The target is the RNA polymerase subunit sigma-70 from Serinicoccus; the sequence shown may be a single domain of it.

Target, numbered sequentially along the chain: MARAARPVDEDFARFVGAHQHTLQRAAYLLCGDRELARDLTQEALTRTAQRWHRVRDGLPLAYARRILYTVNVDRWRRTGPEVLTDTPPERASSGDDAWATSLAIRDALQQLPPRVRAVVVLRYVEDLDVATTAQTLGISDGTVKSQTSDGIRRLRELLTEVRTDA

Starting nanobody, also numbered sequentially: QVQLVESGGGVVQAGGSLRLSCAASGSGFLVLRMAWYRQAPGNVRRLVAAIKLANGATNYEDSVRGRFTISRDNAENTVSLQMNSLKPEDTAIYYCNVRAINLRLQRPYDSWGQGTQVTVSS

Modelled complex:
């Protein structure tokens, strides 16, 4: 049971089939780019495969998520802080009656600092509790709570219709 | 999906008061604005009052300004409408409305309550 798995271990293949779309969705929410999201997901799955016999009987999805979020944060750190858009892109708007568009929502999420964005995604999209989020990201419960609060406040500010308050 | 629970409707004499409440529950969404609408028989649904959760900015229909007050509790995603000096023309079904973001799908949406009857008798 503890022996190293073959490259096409049936348990790992089942894990990939069960979870790859969940990981891709999370990657897309983190980075905003479909091609990059696929690359991040593949990297997370490759590293999970390399450690499969170590993680298979524990929490392999949590392990893969940790890699995904770590690789994305490291990528951002290497490219430096992108200019956080202080105005929404005008070409992102669509629909006359919509108070927000899908592009405006994506752009608001990308304006969050990467760690804050990661916390919001885990808490609000993946529906993980504070403790599990903290364990996944390697940070304290208190940091998760404060970054969740900060992220939600920032998103509300960015997405609030400002027709009267512009 | 967000689920809305309205309460506080009923029958009241002209000049009386009622307080409506609406709580938004569920997961995976971010509420940006809560509002009350009303619909009298044979009429279209009309905005009564709205509040933005980011900054507390309010908007009122002219006929209720000064009589109705909308307030919020962001921690519980709850909005209330205090209705004072009620008149027979305030009789309507009152609906809670939420403008929210589905963060997973990155899509905006509106959600509506089932409505609560307010009847003001003279």

The structures and the effects on binding described here are all computed from models, and none has been tested at the bench.

## N55->Y in CDR2

The parent here is the starting nanobody. The mutation N55->Y replaces a small polar side chain in CDR2 with a large aromatic one. In the parent, N55 makes no steady contact with the target, so the mutation removes no known interaction.

The calculation strongly disfavors this variant, and the parent stays. The model no longer settles on a reliable placement for the nanobody, so there are no new contacts to read. With nothing lost on paper, the contacts don't explain the result; the added bulk of tyrosine may simply be hard to accommodate at this position.

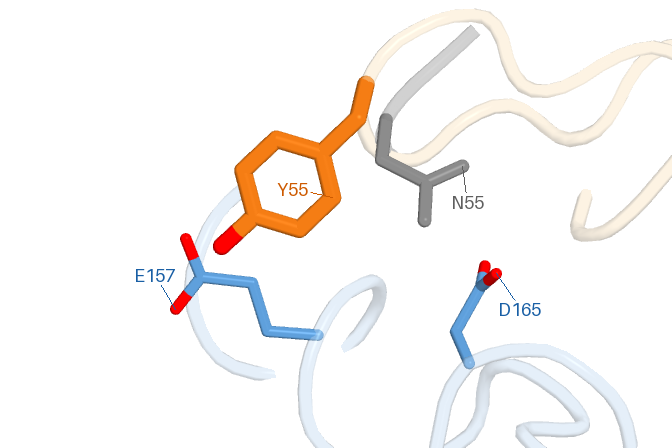
N55->Y near target residues E157 and D165, with the variant laid onto the earlier design's pose; the old side chain is gray, the new one orange and the target blue. Throughout, dashed lines are the polar contacts of just the one model drawn; only those that persist from model to model count as bonds in the text.

## Q106->E in CDR3

Q106 sits in CDR3 and is well used in the parent. It lies against the target's L29, I105 and R106, and its backbone hydrogen-bonds to S102. The mutation Q106->E keeps the side chain's size nearly unchanged but gives it a negative charge, close to the positive charge of R106.

This variant is disfavored by the calculation, though less severely than the previous one, and the parent is kept. Again the model gives no dependable pose, so it can't be said whether the glutamate meets R106. An opposite charge nearby looks promising, but here it is evidently not sufficient by itself.

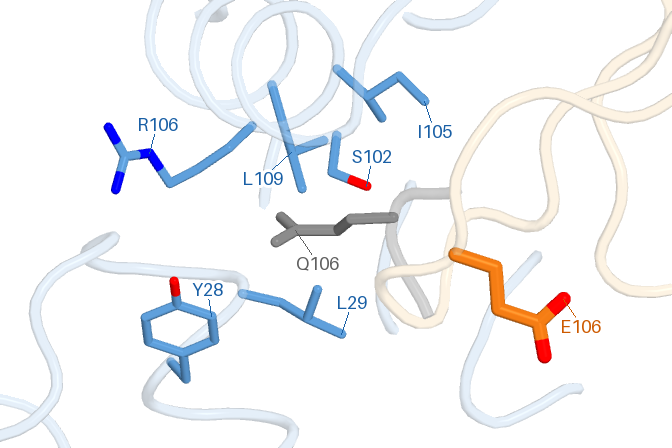
Q106->E beside target residues L29, S102, I105 and R106, with the variant laid onto the earlier design's pose.

## R107->D in CDR3

Next door, R107 only grazes the target's S102 and I105. The mutation R107->D shortens the side chain and reverses its charge from positive to negative.

The calculation comes down heavily against it, and the parent is unchanged. The predicted complex loses its definition, leaving no trustworthy contacts for D107. The original arginine's contacts are too slight to account for so large an effect, so the cause remains open.

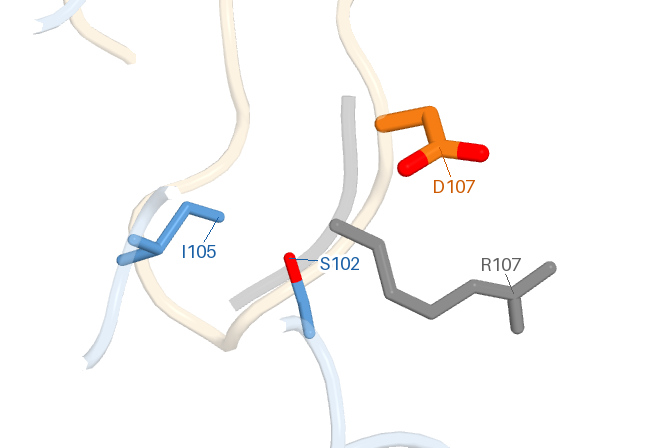
R107->D near target residues S102 and I105.

## P108->L in CDR3

P108 is near the end of CDR3, where it rests against the target's W99. The mutation P108->L exchanges a rigid ring for a longer, more flexible hydrophobic chain.

This variant is favored by the calculation and becomes the new parent. L108 leaves W99 and lies along R163 instead. Nearby, Q106 now reaches S102 with its side chain rather than its backbone, while A54 in CDR2 loses its contact with T160. One plausible reading is that the flexible leucine lets this part of CDR3 settle differently, although the contacts are exchanged more than they are added.

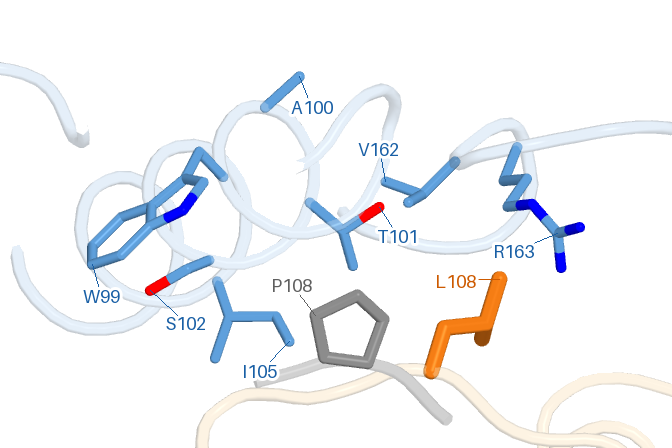
P108->L near target residues W99, S102, I105 and R163.

## G28->R and L30->Y in CDR1, L108->F in CDR3

Three mutations arrive together. G28 has only a marginal contact with the target's Y124, and G28->R gives it a long, positive side chain. L30 nestles against I152, L155 and R156, and L30->Y makes it aromatic and adds a hydroxyl. L108, newly in contact with R163, becomes a bulkier aromatic through L108->F.

The combination is strongly disfavored by the calculation, so the parent keeps G28, L30 and L108. No reliable pose emerges, and none of the three new side chains can be assigned contacts. Since they were changed together, the loss can't be pinned on any one of them.

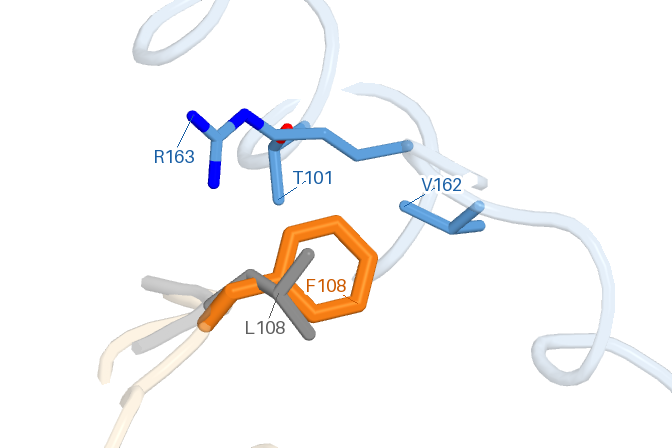
L108->F near target residues T101, V162 and R163, with the variant laid onto the earlier design's pose.

## G28->N and F29->S in CDR1, Q106->E in CDR3

Here Q106->E returns, now in a parent that carries L108 and with two CDR1 mutations beside it. G28 and F29 both merely brush Y124. G28->N adds a polar side chain, and F29->S trades a large aromatic for a small polar one. Q106 touches L29, S102 and I105 and hydrogen-bonds to S102.

This time the calculation favors the variant, and all three mutations carry forward. N28 hydrogen-bonds to D127, while S29 still does no more than brush Y124. E106 keeps a hydrogen bond to S102 and forms a salt bridge with R106, giving up its contacts with L29 and I105. The new polar and charged pairings probably help, but the gain belongs to the set: the same glutamate was disfavored alone in the earlier parent.

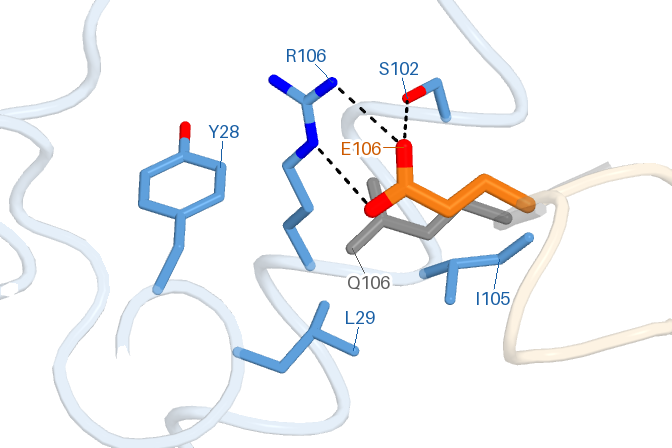
Q106->E near target residues L29, S102, I105 and R106.

## R104->L in CDR3

R104 has a mixed environment. Its side chain hydrogen-bonds to the backbone of V125 and rests against that residue, yet it also sits near R25, another positive charge. The mutation R104->L removes the charge, and with it both the apparent repulsion and the side chain's ability to hydrogen-bond.

The variant is strongly disfavored by the calculation, and the parent retains R104. L104 lies against R25 and V125, and its backbone picks up a hydrogen bond to R25. That doesn't make up for the change: losing the side chain's hydrogen bond to V125 seems to cost more than relieving the like charges gains.

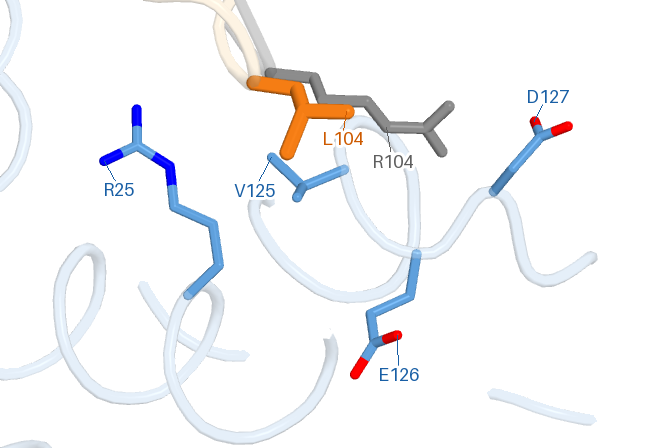
R104->L near target residues R25, V125, E126 and D127.

## E106->D in CDR3

E106 now holds both a hydrogen bond to S102 and a salt bridge to R106. The mutation E106->D preserves the negative charge but shortens the side chain by one carbon.

The calculation strongly disfavors this small-looking change, and E106 stays. D106 still hydrogen-bonds to S102 and touches I105, and neighboring L103 also gains contact with I105, but the salt bridge to R106 is gone. The shorter side chain probably can't serve both partners, which suggests that length matters here as well as charge.

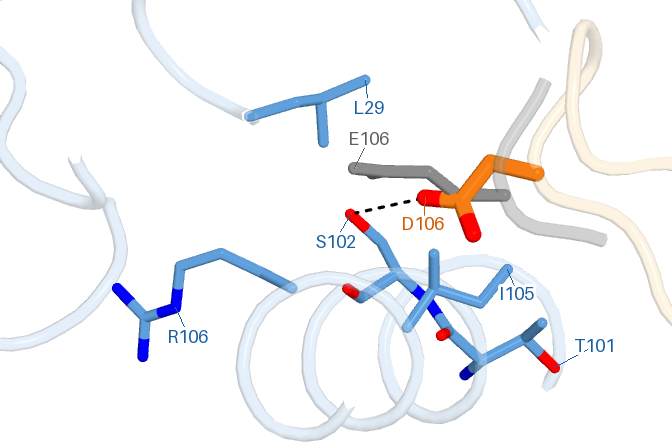
E106->D near target residues S102, I105 and R106.

## R33->G in CDR1

R33 lies in CDR1 and makes no steady contact with the target. The mutation R33->G strips away a long, positively charged side chain and leaves none in its place.

The calculation favors the variant, which becomes the parent. G33 just grazes R163. Elsewhere, L30 no longer rests against R156, and L108 lets go of R163. On contacts alone this looks like a loss, so they don't explain the improvement. Removing a positive charge from the neighborhood of a basic residue could contribute, but that is only an inference.

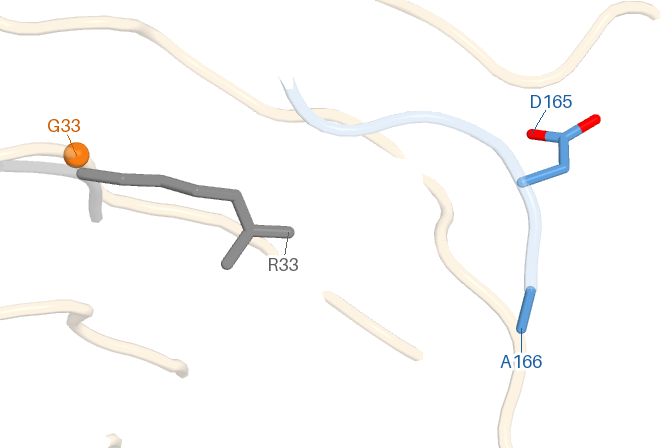
R33->G near target residues D165 and A166.

## R99->E in CDR3

R99 forms a salt bridge with the target's E161 and lies against it, although the positively charged R163 is also close by. The mutation R99->E reverses the charge, which should turn the attractive neighbor into a repulsive one and the other way round.

The variant is disfavored by the calculation, and R99 remains. The switch does occur in the model: E99 forms a salt bridge with R163, and L30 regains contact with R156. Still, one ion pair has been exchanged for another, and the pairing with E161 appears to be the more valuable.

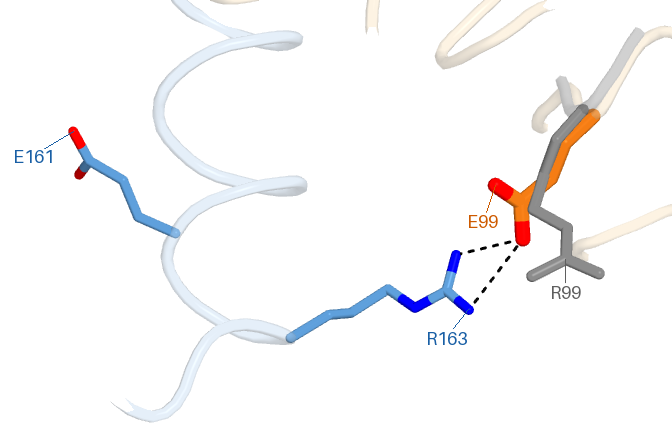
R99->E near target residues E161 and R163.

## R99->G in CDR3

The same parent residue, with its salt bridge to E161, is now changed by R99->G, which removes the side chain altogether.

This is strongly disfavored by the calculation, a larger setback than the charge reversal, and the parent stands. G99 has no steady contact with the target, and the nanobody adopts a different pose. Losing the ion pair with E161 may remove something that helps hold the predicted arrangement in place.

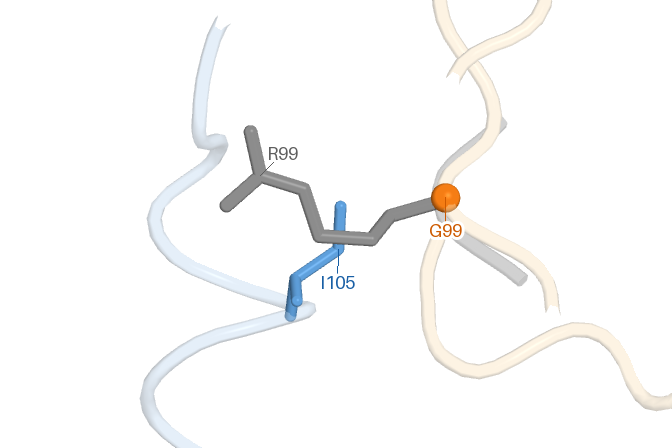
R99->G near target residue I105, with the old binder laid onto the new pose.

## L53->T in CDR2

L53, in CDR2, rests its hydrophobic side chain against R156. The mutation L53->T makes that side chain smaller and more polar.

The calculation disfavors the variant, leaving L53 in the parent. T53 has only a faint contact with R156, even though L30 moves back against the same arginine. The likely reason is the lost hydrophobic surface, which the L30 contact does not offset.

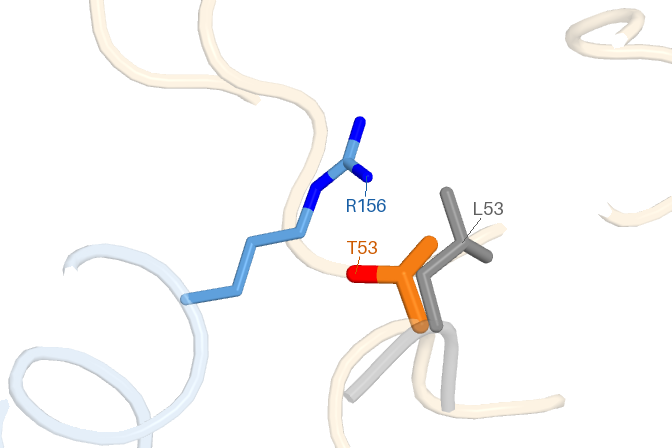
L53->T near target residue R156.

## E106->H in CDR3

E106 is tested again. In the parent it bridges to R106 and hydrogen-bonds to S102. The mutation E106->H brings in an aromatic ring that is neutral or positive, not negative.

The variant is disfavored by the calculation, though not as sharply as the aspartate version, and E106 is retained. H106 keeps a hydrogen bond to S102 and touches L29 and I105, so it makes more hydrophobic contact than the glutamate. What it lacks is the negative charge to pair with R106, and that is the probable weakness.

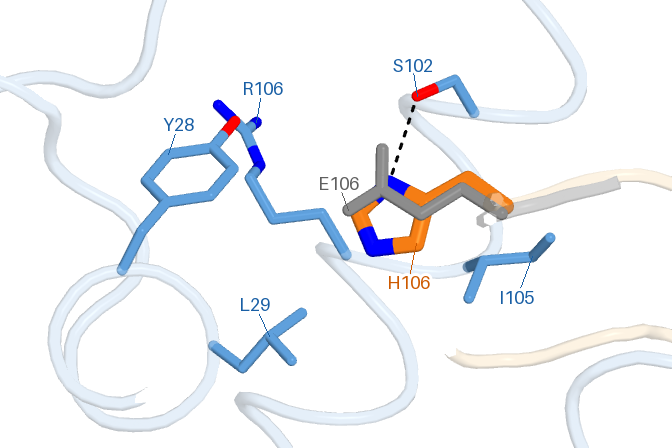
E106->H near target residues L29, S102, I105 and R106.

## L30->Y and A35->F in CDR1, R104->H in CDR3

Three positions change at once. L30 sits against I152 and L155, and L30->Y makes it a polar-tipped aromatic. A35 lies against R163, and A35->F adds considerable bulk. R104 touches V125 and hydrogen-bonds to its backbone, and R104->H substitutes a shorter ring.

The calculation strongly disfavors the combination, and the parent is untouched. The model offers no reliable pose, so nothing can be said about where the new side chains go. Nor can the result be divided among the three mutations.

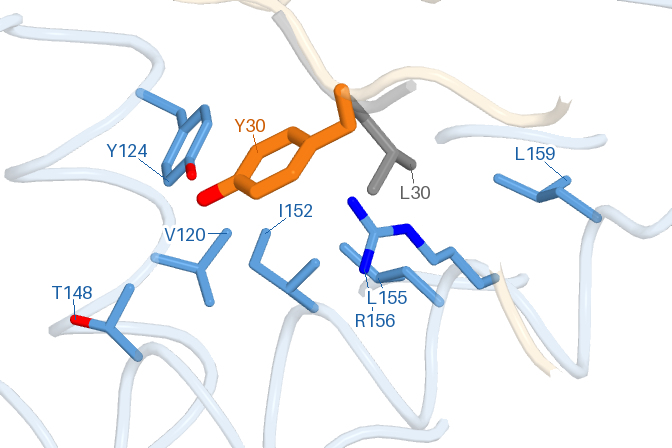
L30->Y near target residues I152, L155, R156 and L159, with the variant laid onto the earlier design's pose.

## L103->N in CDR3

L103 places a hydrophobic side chain against the aromatic Y124. The mutation L103->N keeps a similar size but makes the side chain polar.

This variant is disfavored by the calculation, and L103 stays. N103 merely skims Y124 and V125. Other contacts shift too: N28 loses its hold on R123 and Y124, and R104 its contact with V125, while Y37 and R45 find new partners at T164 and A166. A polar amide is probably a poorer match for Y124 than leucine, and the new contacts do not compensate.

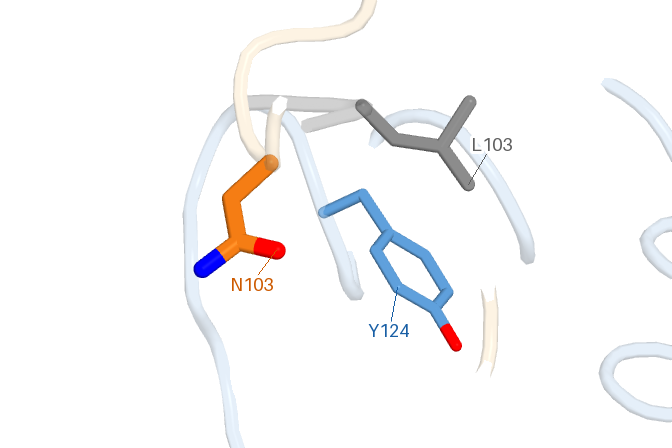
L103->N near target residue Y124, with the old binder laid onto the new pose.

## R99->N, I101->V and R104->V in CDR3

This variant changes three CDR3 positions. R99 pairs with E161, I101 sits against I105 and L159, and R104 hydrogen-bonds to the backbone of V125. R99->N and R104->V remove positive charges, while I101->V trims a hydrophobic side chain slightly.

The calculation strongly disfavors the set, and the parent is kept. N99 hydrogen-bonds to R163 instead of pairing with E161. V101 keeps both of its predecessor's contacts. V104 touches R25 and V125 but has no side-chain hydrogen bond to offer. N28 also loses R123 and Y124, despite new contacts from L30, K52 and N77. The two lost arginines are the likelier culprits, but their shares can't be separated.

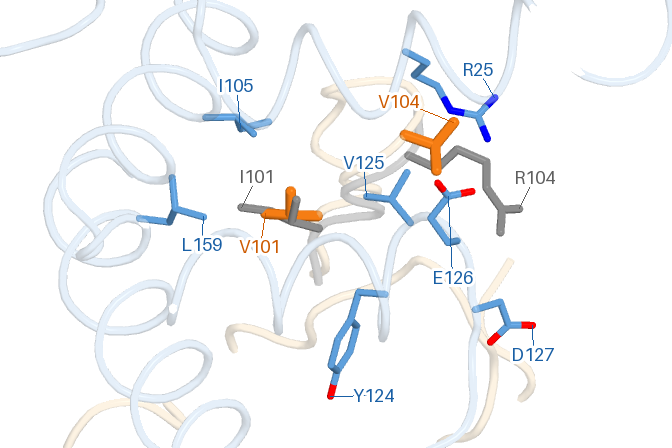
R104->V and I101->V near target residues R25, I105, V125 and L159.

## R99->A in CDR3

R99, still paired with E161, is cut back to a methyl group by R99->A.

The variant is strongly disfavored by the calculation, and R99 stays in the parent. A99 makes no steady contact, the predicted pose shifts, and L32 loses its contact with R156. As with glycine, a side chain that can't pair with E161 appears to leave the arrangement poorly supported.

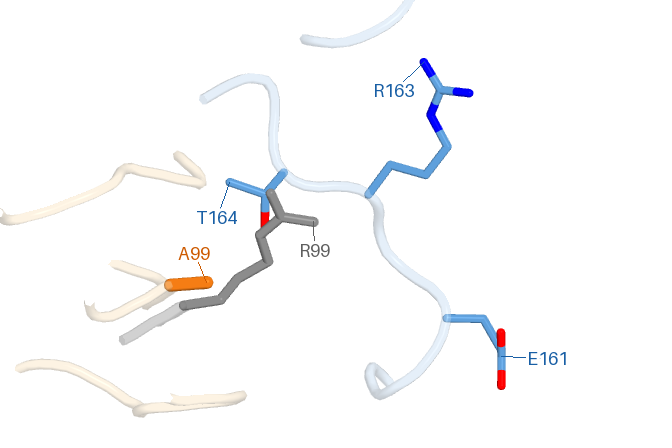
R99->A near target residues E161, R163 and T164.

## V31->L in CDR1

V31 meets the target through its backbone, which hydrogen-bonds to R156. The mutation V31->L lengthens a hydrophobic side chain that isn't itself responsible for that contact.

The calculation is indifferent: the variant comes out level with the parent, which is retained. L31 makes the same backbone hydrogen bond to R156. That fits a position whose recorded contact depends on the backbone rather than on the side chain.

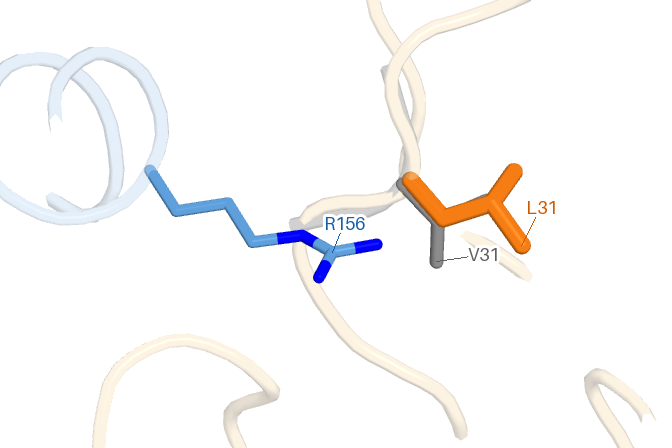
V31->L near target residue R156.

## The best design

The best design is the parent that emerged with R33->G. It carries G28->N, F29->S, R33->G, Q106->E and P108->L, and the calculation strongly favors it over the starting nanobody.

Best design: QVQLVESGGGVVQAGGSLRLSCAASGSNSLVLGMAWYRQAPGNVRRLVAAIKLANGATNYEDSVRGRFTISRDNAENTVSLQMNSLKPEDTAIYYCNVRAINLRLERLYDSWGQGTQVTVSS

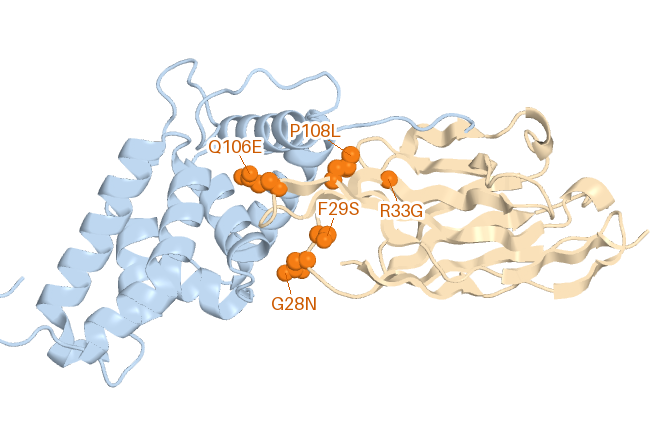
The whole final complex, with the target in pale blue, the binder in pale orange and the side chains that differ from the start as orange spheres.

## What this target wants from a binder

The predictions favor a CDR3 that matches the target's charges precisely. Position 99 wants an arginine to pair with E161: glutamate, glycine and alanine are each disfavored there, and asparagine fares no better within a combination. Position 106 wants a glutamate, long enough to reach both S102 and R106. Aspartate and histidine lose the salt bridge and rank lower. That preference depends on context, however, since glutamate was disfavored in the original parent and succeeded only alongside L108 and the CDR1 changes.

Position 104 also favors arginine, whose side chain hydrogen-bonds to the backbone of V125 despite the nearby R25. Leucine is disfavored there by itself; histidine and valine appear only in losing combinations.

Between these charged contacts, the surface calls for hydrophobic side chains. Leucine at 103 suits Y124 better than asparagine does, and leucine at 53 suits R156 better than threonine. Leucine at 30 sits well against I152 and L155; tyrosine there has been tried only in combinations, so the case against it is weaker. Leucine at 108 is favored over proline, even though its contact with R163 does not last into the best design.

In CDR1, asparagine at 28 reaches D127, R123 and Y124, but its benefit was never isolated from the mutations made with it. Glycine is favored over arginine at 33 for reasons the contacts don't show. Position 31 tolerates either valine or leucine, because its backbone makes the contact.

The changes to avoid are those that take away the charge partners of E161 or R106, or put polar groups where leucine meets Y124 or R156. Caution is also due at N55 and R107: they make little or no contact, yet tyrosine at 55 and aspartate at 107 are both strongly disfavored. A position that looks idle in the model is not necessarily free to change.